Side-chain replacements in an antibody Fv directed at protein O27280

The target is the protein with UniProt accession O27280, represented by this sequence: MDSMNVPEVLEIKRIVEESESVKTFIFSWDFRREVRPGQFVMVWDFRDEKPMSVSLIDPVRSEIGISIRRVGEFTDRVHGLSEGDLLGIRGPYGRGFELMGRDILLVGGGIGMAPLAALADEATARGMRVDALVAARTADELLFLDRLEAAGVNISTCTDDGSCGFKGFAHERLLTLEENHDMAAVCGPEPMMFQVMRILDERDVPAQLSLERYMKCAVGICGQCCLDDTGFRVCAEGPVFWSQELSRVREFGRYRRDPAGRRVPW

The starting antibody Fv, numbered sequentially along its heavy (H:) and light (L:) chains, is: VH: QVQLQQSGPGLVKPSQTLSLTCAISGDSVSSDSAAWNWIRQSPSRGLEWLGRTYYTSKWYNDYAVSVKSRITINPDTSKNQFSLQLNSVTPEDTAVYYCAREYPGDYYGMDVWGQGTLVTVSS VL: QSVLTQPPSASGTPGQRVTISCSGSSSNIGSYYVYWYQQLPGTAPKLLIYGNDQRPSGVPDRFSGSKSGTSASLAITGLQAEDEADYYCQSYDDSLSGYVFGGGTKLTVL

Backbone model:
Amino acid sequence: MDSMNVPEVLEIKRIVEESESVKTFIFSWDFRREVRPGQFVMVWDFRDEKPMSVSLIDPVRSEIGISIRRVGEFTDRVHGLSEGDLLGIRGPYGRGFELMGRDILLVGGGIGMAPLAALADEATARGMRVDALVAARTADELLFLDRLEAAGVNISTCTDDGSCGFKGFAHERLLTLEENHDMAAVCGPEPMMFQVMRILDERDVPAQLSLERYMKCAVGICGQCCLDDTGFRVCAEGPVFWSQELSRVREFGRYRRDPAGRRVPW
Amino acid sequence: QVQLQQSGPGLVKPSQTLSLTCAISGDSVSSDSAAWNWIRQSPSRGLEWLGRTYYTSKWYNDYAVSVKSRITINPDTSKNQFSLQLNSVTPEDTAVYYCAREYPGDYYGMDVWGQGTLVTVSS
Amino acid sequence: QSVLTQPPSASGTPGQRVTISCSGSSSNIGSYYVYWYQQLPGTAPKLLIYGNDQRPSGVPDRFSGSKSGTSASLAITGLQAEDEADYYCQSYDDSLSGYVFGGGTKLTVL
Repeated sequence: MDSMNVPEVLEIKRIVEESESVKTFIFSWDFRREVRPGQFVMVWDFRDEKPMSVSLIDPVRSEIGISIRRVGEFTDRVHGLSEGDLLGIRGPYGRGFELMGRDILLVGGGIGMAPLAALADEATARGMRVDALVAARTADELLFLDRLEAAGVNISTCTDDGSCGFKGFAHERLLTLEENHDMAAVCGPEPMMFQVMRILDERDVPAQLSLERYMKCAVGICGQCCLDDTGFRVCAEGPVFWSQELSRVREFGRYRRDPAGRRVPW
Repeated sequence: QVQLQQSGPGLVKPSQTLSLTCAISGDSVSSDSAAWNWIRQSPSRGLEWLGRTYYTSKWYNDYAVSVKSRITINPDTSKNQFSLQLNSVTPEDTAVYYCAREYPGDYYGMDVWGQGTLVTVSS
Repeated sequence: QSVLTQPPSASGTPGQRVTISCSGSSSNIGSYYVYWYQQLPGTAPKLLIYGNDQRPSGVPDRFSGSKSGTSASLAITGLQAEDEADYYCQSYDDSLSGYVFGGGTKLTVL
């Protein structure tokens, strides 16, 4: 049996409070095992198991970080943990982001900045120029700004309420920004990603987008993470897709499915 | 500039113990960022990892399953070196033996290698 | 038999692009980073690529690595006479609990 499919019980080495609602949990990691920005792990609190994106990949310190927003019962329990407490981690799973060219645009909404922060670290380490558009509802929800600045990333912000940066949605801010990128990486609320994808497609900027779907097995067997129309499994063929792969998916940006498989609007 | 210098006999009789030493300059065998490996190379098996030793809060060893019952790798902090012992050798253990540093941590690969030592197992 | 499978030989002319494949399984390349080593005649292996596609300082950018699924590839562009060497891929194997190497590819520059 593949050891990646069984949770490894790891000690929480460090906790970073990113905002009032987001914490990064840092673990020691065996870097013989591949981990790439855009992949996810299943986090097990000994009662339930949820997918979480990797937000920190630090081979020098042999550490990974997982950023978790408090949104319900599972994440409330995890946020109540302290350094030295234990969590089960299995993975990583899925296809991560691929870097190309010299100039990359990151567009992140809310917790969607987590995998993009990991990607920014890799891109800057490779000598790429990185521009990031960081979006949130309010200034207090903008994530990773200090970390991105320290890495040399050129940051633009937008907030729905105008409390920081551009007042408006990410795609509206994007229309006012430089168009000269070799690629883009996008992660955030699906309606935001859909609008951003359309703009990037019109500009002929290759884009990769990270999707979220309900997951159970995380290894492509159960089919719970499948996209309509194509049958792509978010846990196996994604969570990162090229915009051209998503252009054939009528579901993307228009509706989602609840755990019972019912269509619900965004 | 880290250098690894190997020493040890090039001829060992069957059923005896193969012993080699790798001396380290420019780094410490007790560095918590490094692992110290032994690898061998033969025409029949190609490159074959044998094991490693490394220090964090204490000394650890990892050994290849194929030789685990016969192998010992020991650090010597006073001489800044590490050794390989392979018991009960047969002609199939004839190979060029290399020591190598894995640094920093497990991600970056084996960045420095010793010069290699041909060990022949023959009567 | 090597755990990772490489073609035993490859060849090219100066200036050409050559690729060397490395085939494994979900217990190694599919889950673990791939490394490449160059071995010139009579010398120890030298690290060429780490982390699937990263070059150590001093390695020319005409060497590049990539990985897809359970397979990896080393590409050499602008082939030069001094690139004539043996090339080995390396990964970690979960079932063997240890590092594993490919059988090596002898590259001849014609």

Every structure and effect described here comes from a computed prediction of the complex, not from measurement.

The first mutant combines H:Gly105→Arg in CDR-H3, L:Asp53→Asn in CDR-L2 and L:Asp94→Ser in CDR-L3, and it probably ranks worse than the starting design. L:Asp53 forms a salt bridge with target Arg126, whereas the neutral Asn keeps only a hydrogen bond. L:Ser94 loses the hydrogen bond from Asp to target Ser3, and H:Arg105 merely grazes target Pro59. The lost charge pair is a plausible cost. The starting design remains the template, the best design so far on which each new mutant is built.

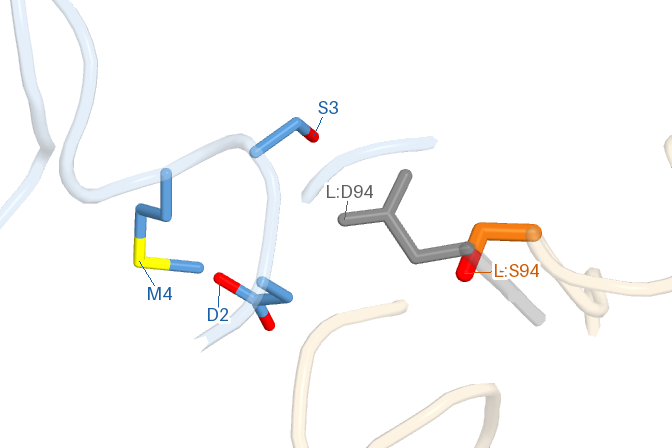
L:Asp94→Ser is shown with target Asp2, Ser3 and Met4, with the old side chain in gray, the new one in orange and target residues in blue. Throughout, dashed lines are the polar contacts of just the one model drawn; the text goes by what most predictions agree on, which may be fewer bonds.

With L:Ser31→Asp in CDR-L1, L:Asp53→Glu and L:Asp94→Ser, predicted binding is probably reduced. L:Asp31 lies against target Met4 as Ser does, and it keeps a main-chain hydrogen bond to target Glu34 that needs no particular side chain. The longer L:Glu53 pairs with target Arg36 as well as Arg126, but it also approaches target Glu122, and that repulsion may offset the gain. The bond to target Ser3 is again lost. None of these replacements is kept.

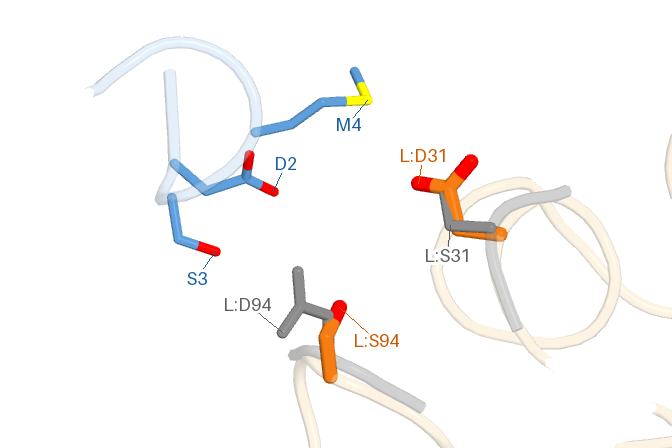
L:Ser31→Asp and L:Asp94→Ser are shown with target Asp2, Ser3 and Met4.

Pairing H:Thr56→Arg in CDR-H2 with L:Asp94→Ser is predicted to stabilize the complex. The contacts do not explain why. Neither residue at H:56 has a steady contact with the target, and L:Ser94 trades the hydrogen bond to target Ser3 for a faint touch on Asp2 and Ser3. Removing a carboxylate near target Asp2 could help, as could a more positive overall charge, but the two replacements cannot be judged separately here. Both enter the template.

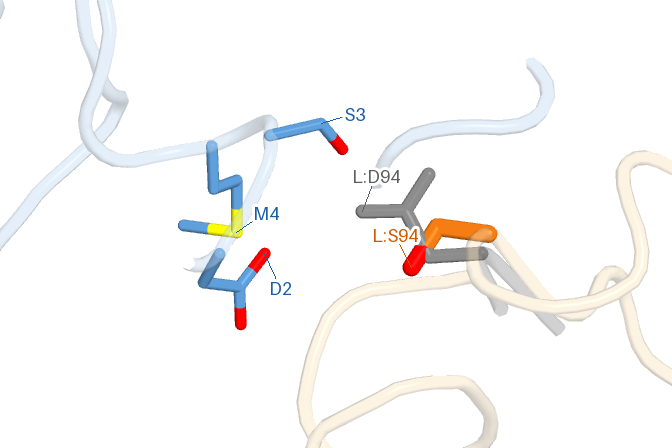
L:Asp94→Ser appears beside target Asp2, Ser3 and Met4.

The reversion H:Arg56→Thr, together with H:Asp106→Glu in CDR-H3, leaves predicted binding essentially unchanged. Like Asp, H:Glu106 rests against target Arg32 and sits near the negative charge of target Asp30. The extra methylene group appears neither to relieve that repulsion nor to add a contact, and H:56 still has no steady partner. The template is retained.

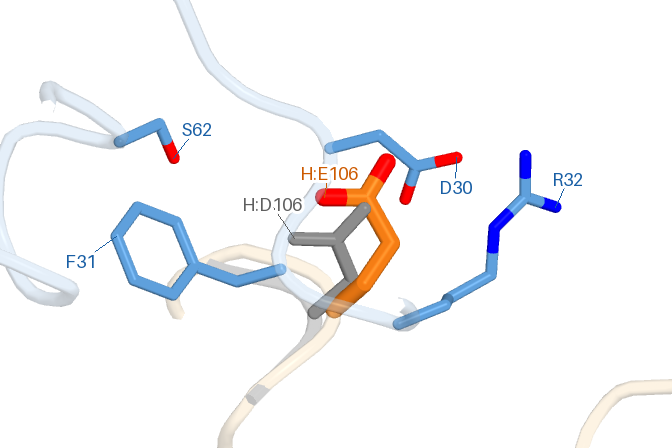
H:Asp106→Glu is drawn with target Asp30, Phe31, Arg32 and Ser62.

A mutant carrying H:Arg56→Thr and L:Ser31→Asn ranks slightly lower. L:Asn31 preserves the main-chain hydrogen bond to target Glu34 and adds a contact with target Met4 that Ser lacks in this template. Nothing in these contacts accounts for the small decline, which could come from either replacement. Neither is adopted.

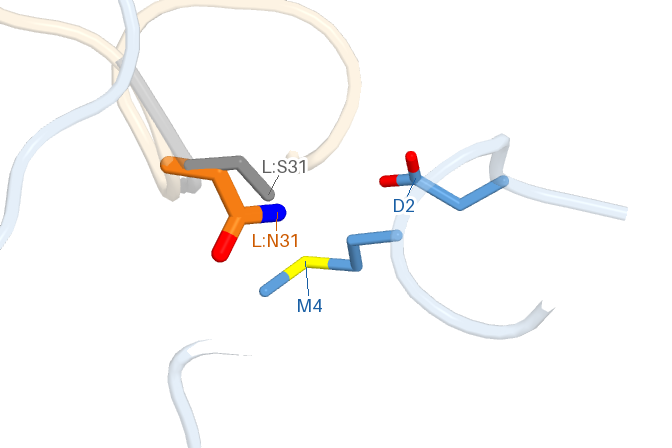
L:Ser31→Asn is shown with target Asp2 and Met4.

When H:Arg56→Thr is combined with L:Gln54→Glu in CDR-L2, predicted binding is greatly reduced. In the template, L:Gln54 only brushes target Arg126. The mutant cannot be placed reliably on the target, so its contacts cannot be interpreted. Because the same reversion accompanies little or no loss in the two preceding mutants, suspicion falls on L:Glu54. An added carboxylate beside L:Asp53 may be unwelcome at a target helix that carries Glu122 as well as Arg126. The template keeps its Gln.

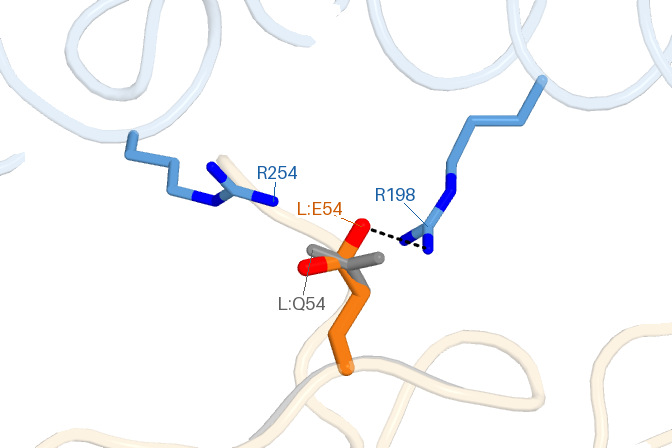
L:Gln54→Glu is shown with the template laid onto the mutant's pose and with target Arg198 and Arg254 drawn.

The combination of H:Arg56→Thr, L:Asp53→Glu and L:Gln54→Arg ranks far worse. L:Glu53 maintains the salt bridge to target Arg126 but again comes close to target Glu122. At L:54, a marginal contact with target Arg126 gives way to an equally marginal one with Ala125, and the Fv shifts on the target. The longer acid may fit poorly between the opposite charges of this helix, although the loss cannot be assigned to one replacement. The template stands.

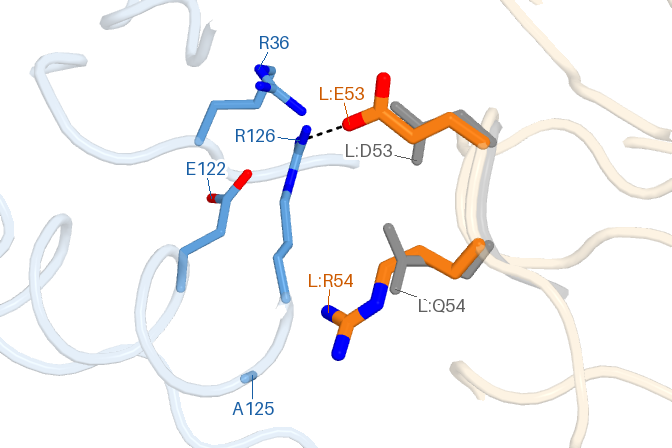
L:Asp53→Glu and L:Gln54→Arg are drawn with target Arg36, Glu122, Ala125 and Arg126.

With H:Arg56→Thr and the framework replacement H:Asp62→Glu, predicted binding is slightly improved. H:Asp62 hardly reaches target Arg32, whereas Glu forms a salt bridge with it. The additional methylene group probably brings the same charge within pairing distance of the guanidinium group. Lengthening an acid thus seems useful here, where the shorter one falls short of its partner, in contrast to L:53, where Asp already reaches. This mutant becomes the template, which now differs from the start only by H:Glu62 and L:Ser94.

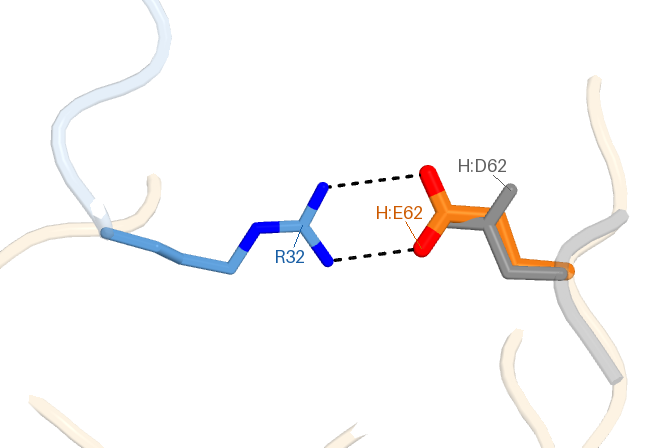
H:Asp62→Glu is shown with target Arg32.

Together, H:Glu62→Asp, L:Asp53→Asn and L:Gln54→Trp are predicted to destabilize the complex. The indole of L:Trp54 lies against target Ala125 and Arg126, making fuller contact than Gln. However, H:Asp62 gives up the salt bridge to target Arg32, L:Asn53 holds target Arg126 by a hydrogen bond alone, and H:Asp106 loses its contact with target Phe31. The new packing apparently does not make up for the lost charge pairs, and the mutant is set aside.

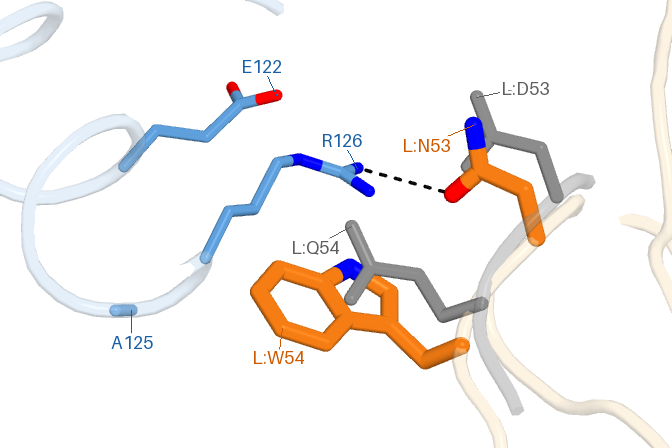
L:Gln54→Trp and L:Asp53→Asn appear with target Glu122, Ala125 and Arg126.

The next mutant joins H:Asp106→Leu and H:Tyr107→Ala in CDR-H3 with L:Gln54→Asp, and it ranks far lower. In the template, H:Asp106 sits against target Phe31 and Arg32, and the ring of H:Tyr107 meets target Pro59. The prediction finds no dependable arrangement for the mutant. Aromatic rings pack well against proline, so shortening Tyr to Ala may be costly, but this mutant also alters H:106 and again puts an acid at L:54. Any of these could contribute, and none is carried forward.

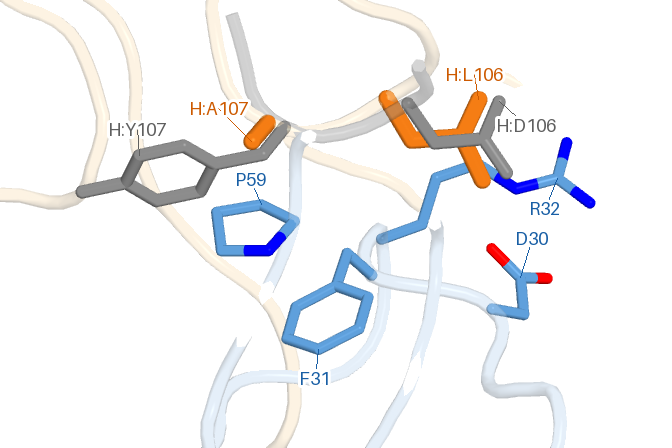
H:Asp106→Leu and H:Tyr107→Ala are shown with target Asp30, Phe31, Arg32 and Pro59.

A mutant with H:Pro104→His and H:Gly105→Arg in CDR-H3, plus L:Gln54→Arg and L:Ser94→Asn, ranks slightly higher. H:His104 settles against target Val60, which Pro only skims. L:Arg54 lies along target Arg126 despite their like charges, as arginines can when their flat guanidinium groups stack. H:Arg105 has no lasting contact, and L:Asn94 just reaches target Ser3. Elsewhere, H:Asp106 gains a salt bridge to target Arg32, while H:Tyr108 loosens from target Pro59 and Val60.

No single replacement can take the credit, and all four pass into the template. Arg is evidently tolerated at L:54 in this setting, which suggests that its earlier poor showing depends on the accompanying residues, perhaps L:Glu53.

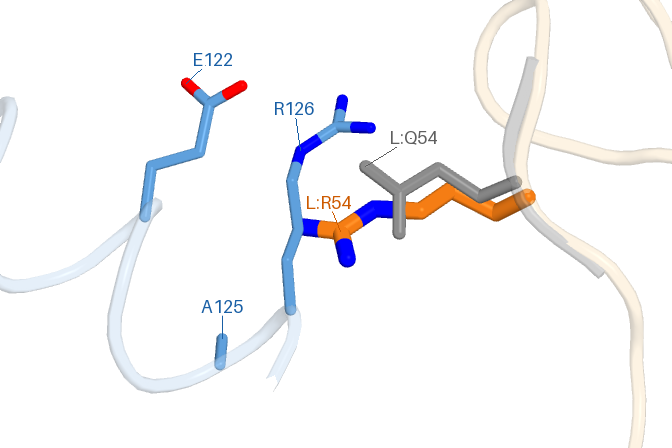
L:Gln54→Arg is drawn with target Glu122, Ala125 and Arg126.

After H:His104→Pro and H:Asp106→His, predicted binding is about unchanged. H:Pro104 loses the contact with target Val60, but H:Tyr108 returns to target Pro59 and Val60. H:His106 keeps the contact with target Phe31 while giving up both the pairing with Arg32 and the repulsion from Asp30. Gains and losses may roughly cancel, so an acid at H:106 does not appear essential. The template stays as it is.

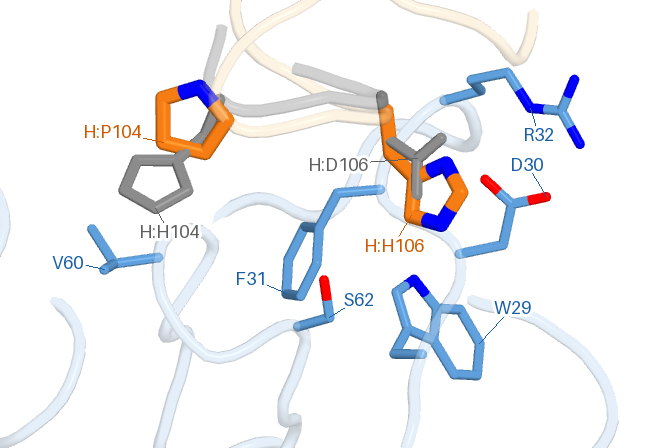
H:Asp106→His and H:His104→Pro are shown with target Trp29, Asp30, Phe31, Arg32, Val60 and Ser62.

Combining H:His104→Pro with H:Tyr108→Leu, also in CDR-H3, reduces predicted binding. Here Pro maintains the contact with target Val60, and L:Tyr32 gains one with target Met4. H:Tyr108 touches target Pro59 and Val60 only lightly in the template, and Leu makes no steady contact at all. Since the Tyr ring covers this hydrophobic patch in several designs containing H:Pro104, the smaller Leu may lack the reach to do the same. The mutant is not adopted.

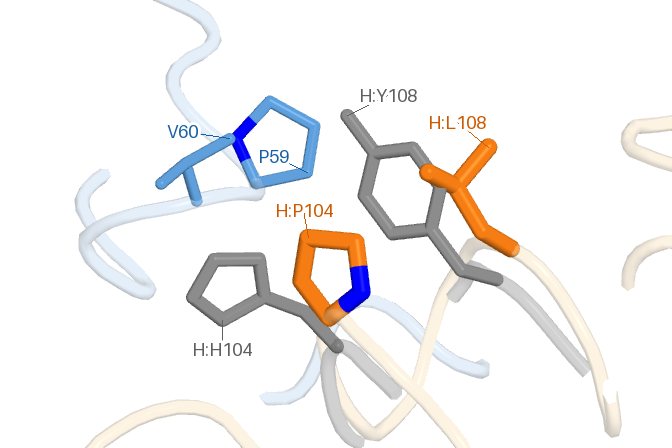
H:His104→Pro and H:Tyr108→Leu appear with target Pro59 and Val60.

H:His104→Pro with L:Tyr99→Glu in CDR-L3 is predicted to destabilize the complex severely. L:Tyr99 is one of the aromatic residues surrounding target Arg32 in the template, and the mutant has no trustworthy placement. Although Glu could in principle pair with arginine, it removes a broad ring surface and brings a charge that is costly to desolvate. The other mutants with this reversion to Pro fare much less badly, so L:Glu99 is the likelier cause. The template keeps its Tyr.

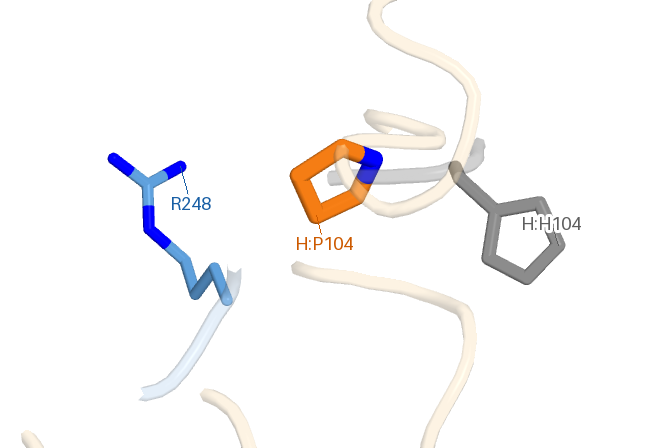
H:His104→Pro is shown with the template laid onto the mutant's pose and with target Arg248 drawn.

A mutant bearing H:His104→Pro and L:Gln90→Leu, at the base of CDR-L3, ranks worse. Both His and Pro meet target Val60, and neither residue at L:90 has a steady target contact, so the interface offers no explanation. Gln at this position often supports the loop through internal hydrogen bonds that Leu cannot make, and an indirect effect is possible. Neither replacement is kept.

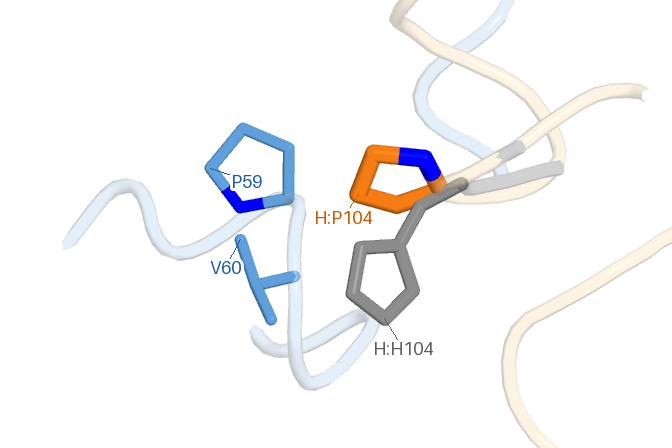
H:His104→Pro is drawn with target Pro59 and Val60.

The best design overall carries H:Asp62→Glu, H:Pro104→His, H:Gly105→Arg, L:Gln54→Arg and L:Asp94→Asn relative to the start. It ranks far better than the starting design, and its interface is predicted with confidence. Its sequence is: VH: QVQLQQSGPGLVKPSQTLSLTCAISGDSVSSDSAAWNWIRQSPSRGLEWLGRTYYTSKWYNEYAVSVKSRITINPDTSKNQFSLQLNSVTPEDTAVYYCAREYHRDYYGMDVWGQGTLVTVSS VL: QSVLTQPPSASGTPGQRVTISCSGSSSNIGSYYVYWYQQLPGTAPKLLIYGNDRRPSGVPDRFSGSKSGTSASLAITGLQAEDEADYYCQSYDNSLSGYVFGGGTKLTVL

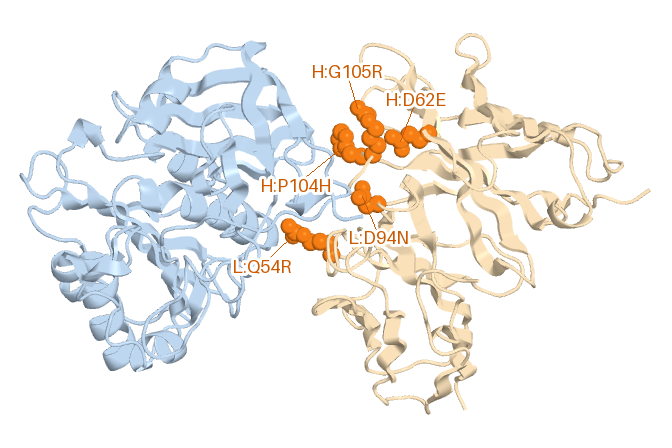
The whole final complex is shown with the target in pale blue, the binder in pale orange and the side chains that differ from the start as orange spheres.

The predictions favor a binder that surrounds target Arg32 with aromatic rings and reaches it with a carboxylate. L:Tyr32, L:Tyr92 and L:Tyr99 supply the rings, and Glu appears to suit H:62 better than Asp. H:Asp106 also pairs with this arginine, although mutants with Glu or His there rank about level with their templates. Along the same target loop, L:Tyr33 lies against Phe31, Arg33 and Glu34 and hydrogen-bonds to the backbone, while L:Ser31, L:Asn52 and L:Lys67 hold Glu34. Several of these residues are never replaced, so their roles rest on modelled contacts alone.

Beyond that loop, the favored designs present the short acid L:Asp53 to target Arg126, with Gln or Arg at L:54. They face target Pro59 and Val60 with rings, namely H:His104 and H:Tyr107, with H:Tyr108 close by. The predictions argue against an acid at L:54 or L:99, against lengthening or neutralizing L:Asp53, against smaller aliphatic residues in place of H:Tyr107 or H:Tyr108, and against Leu at L:90. Each of these cautions is inferred from mutants that carry more than one replacement.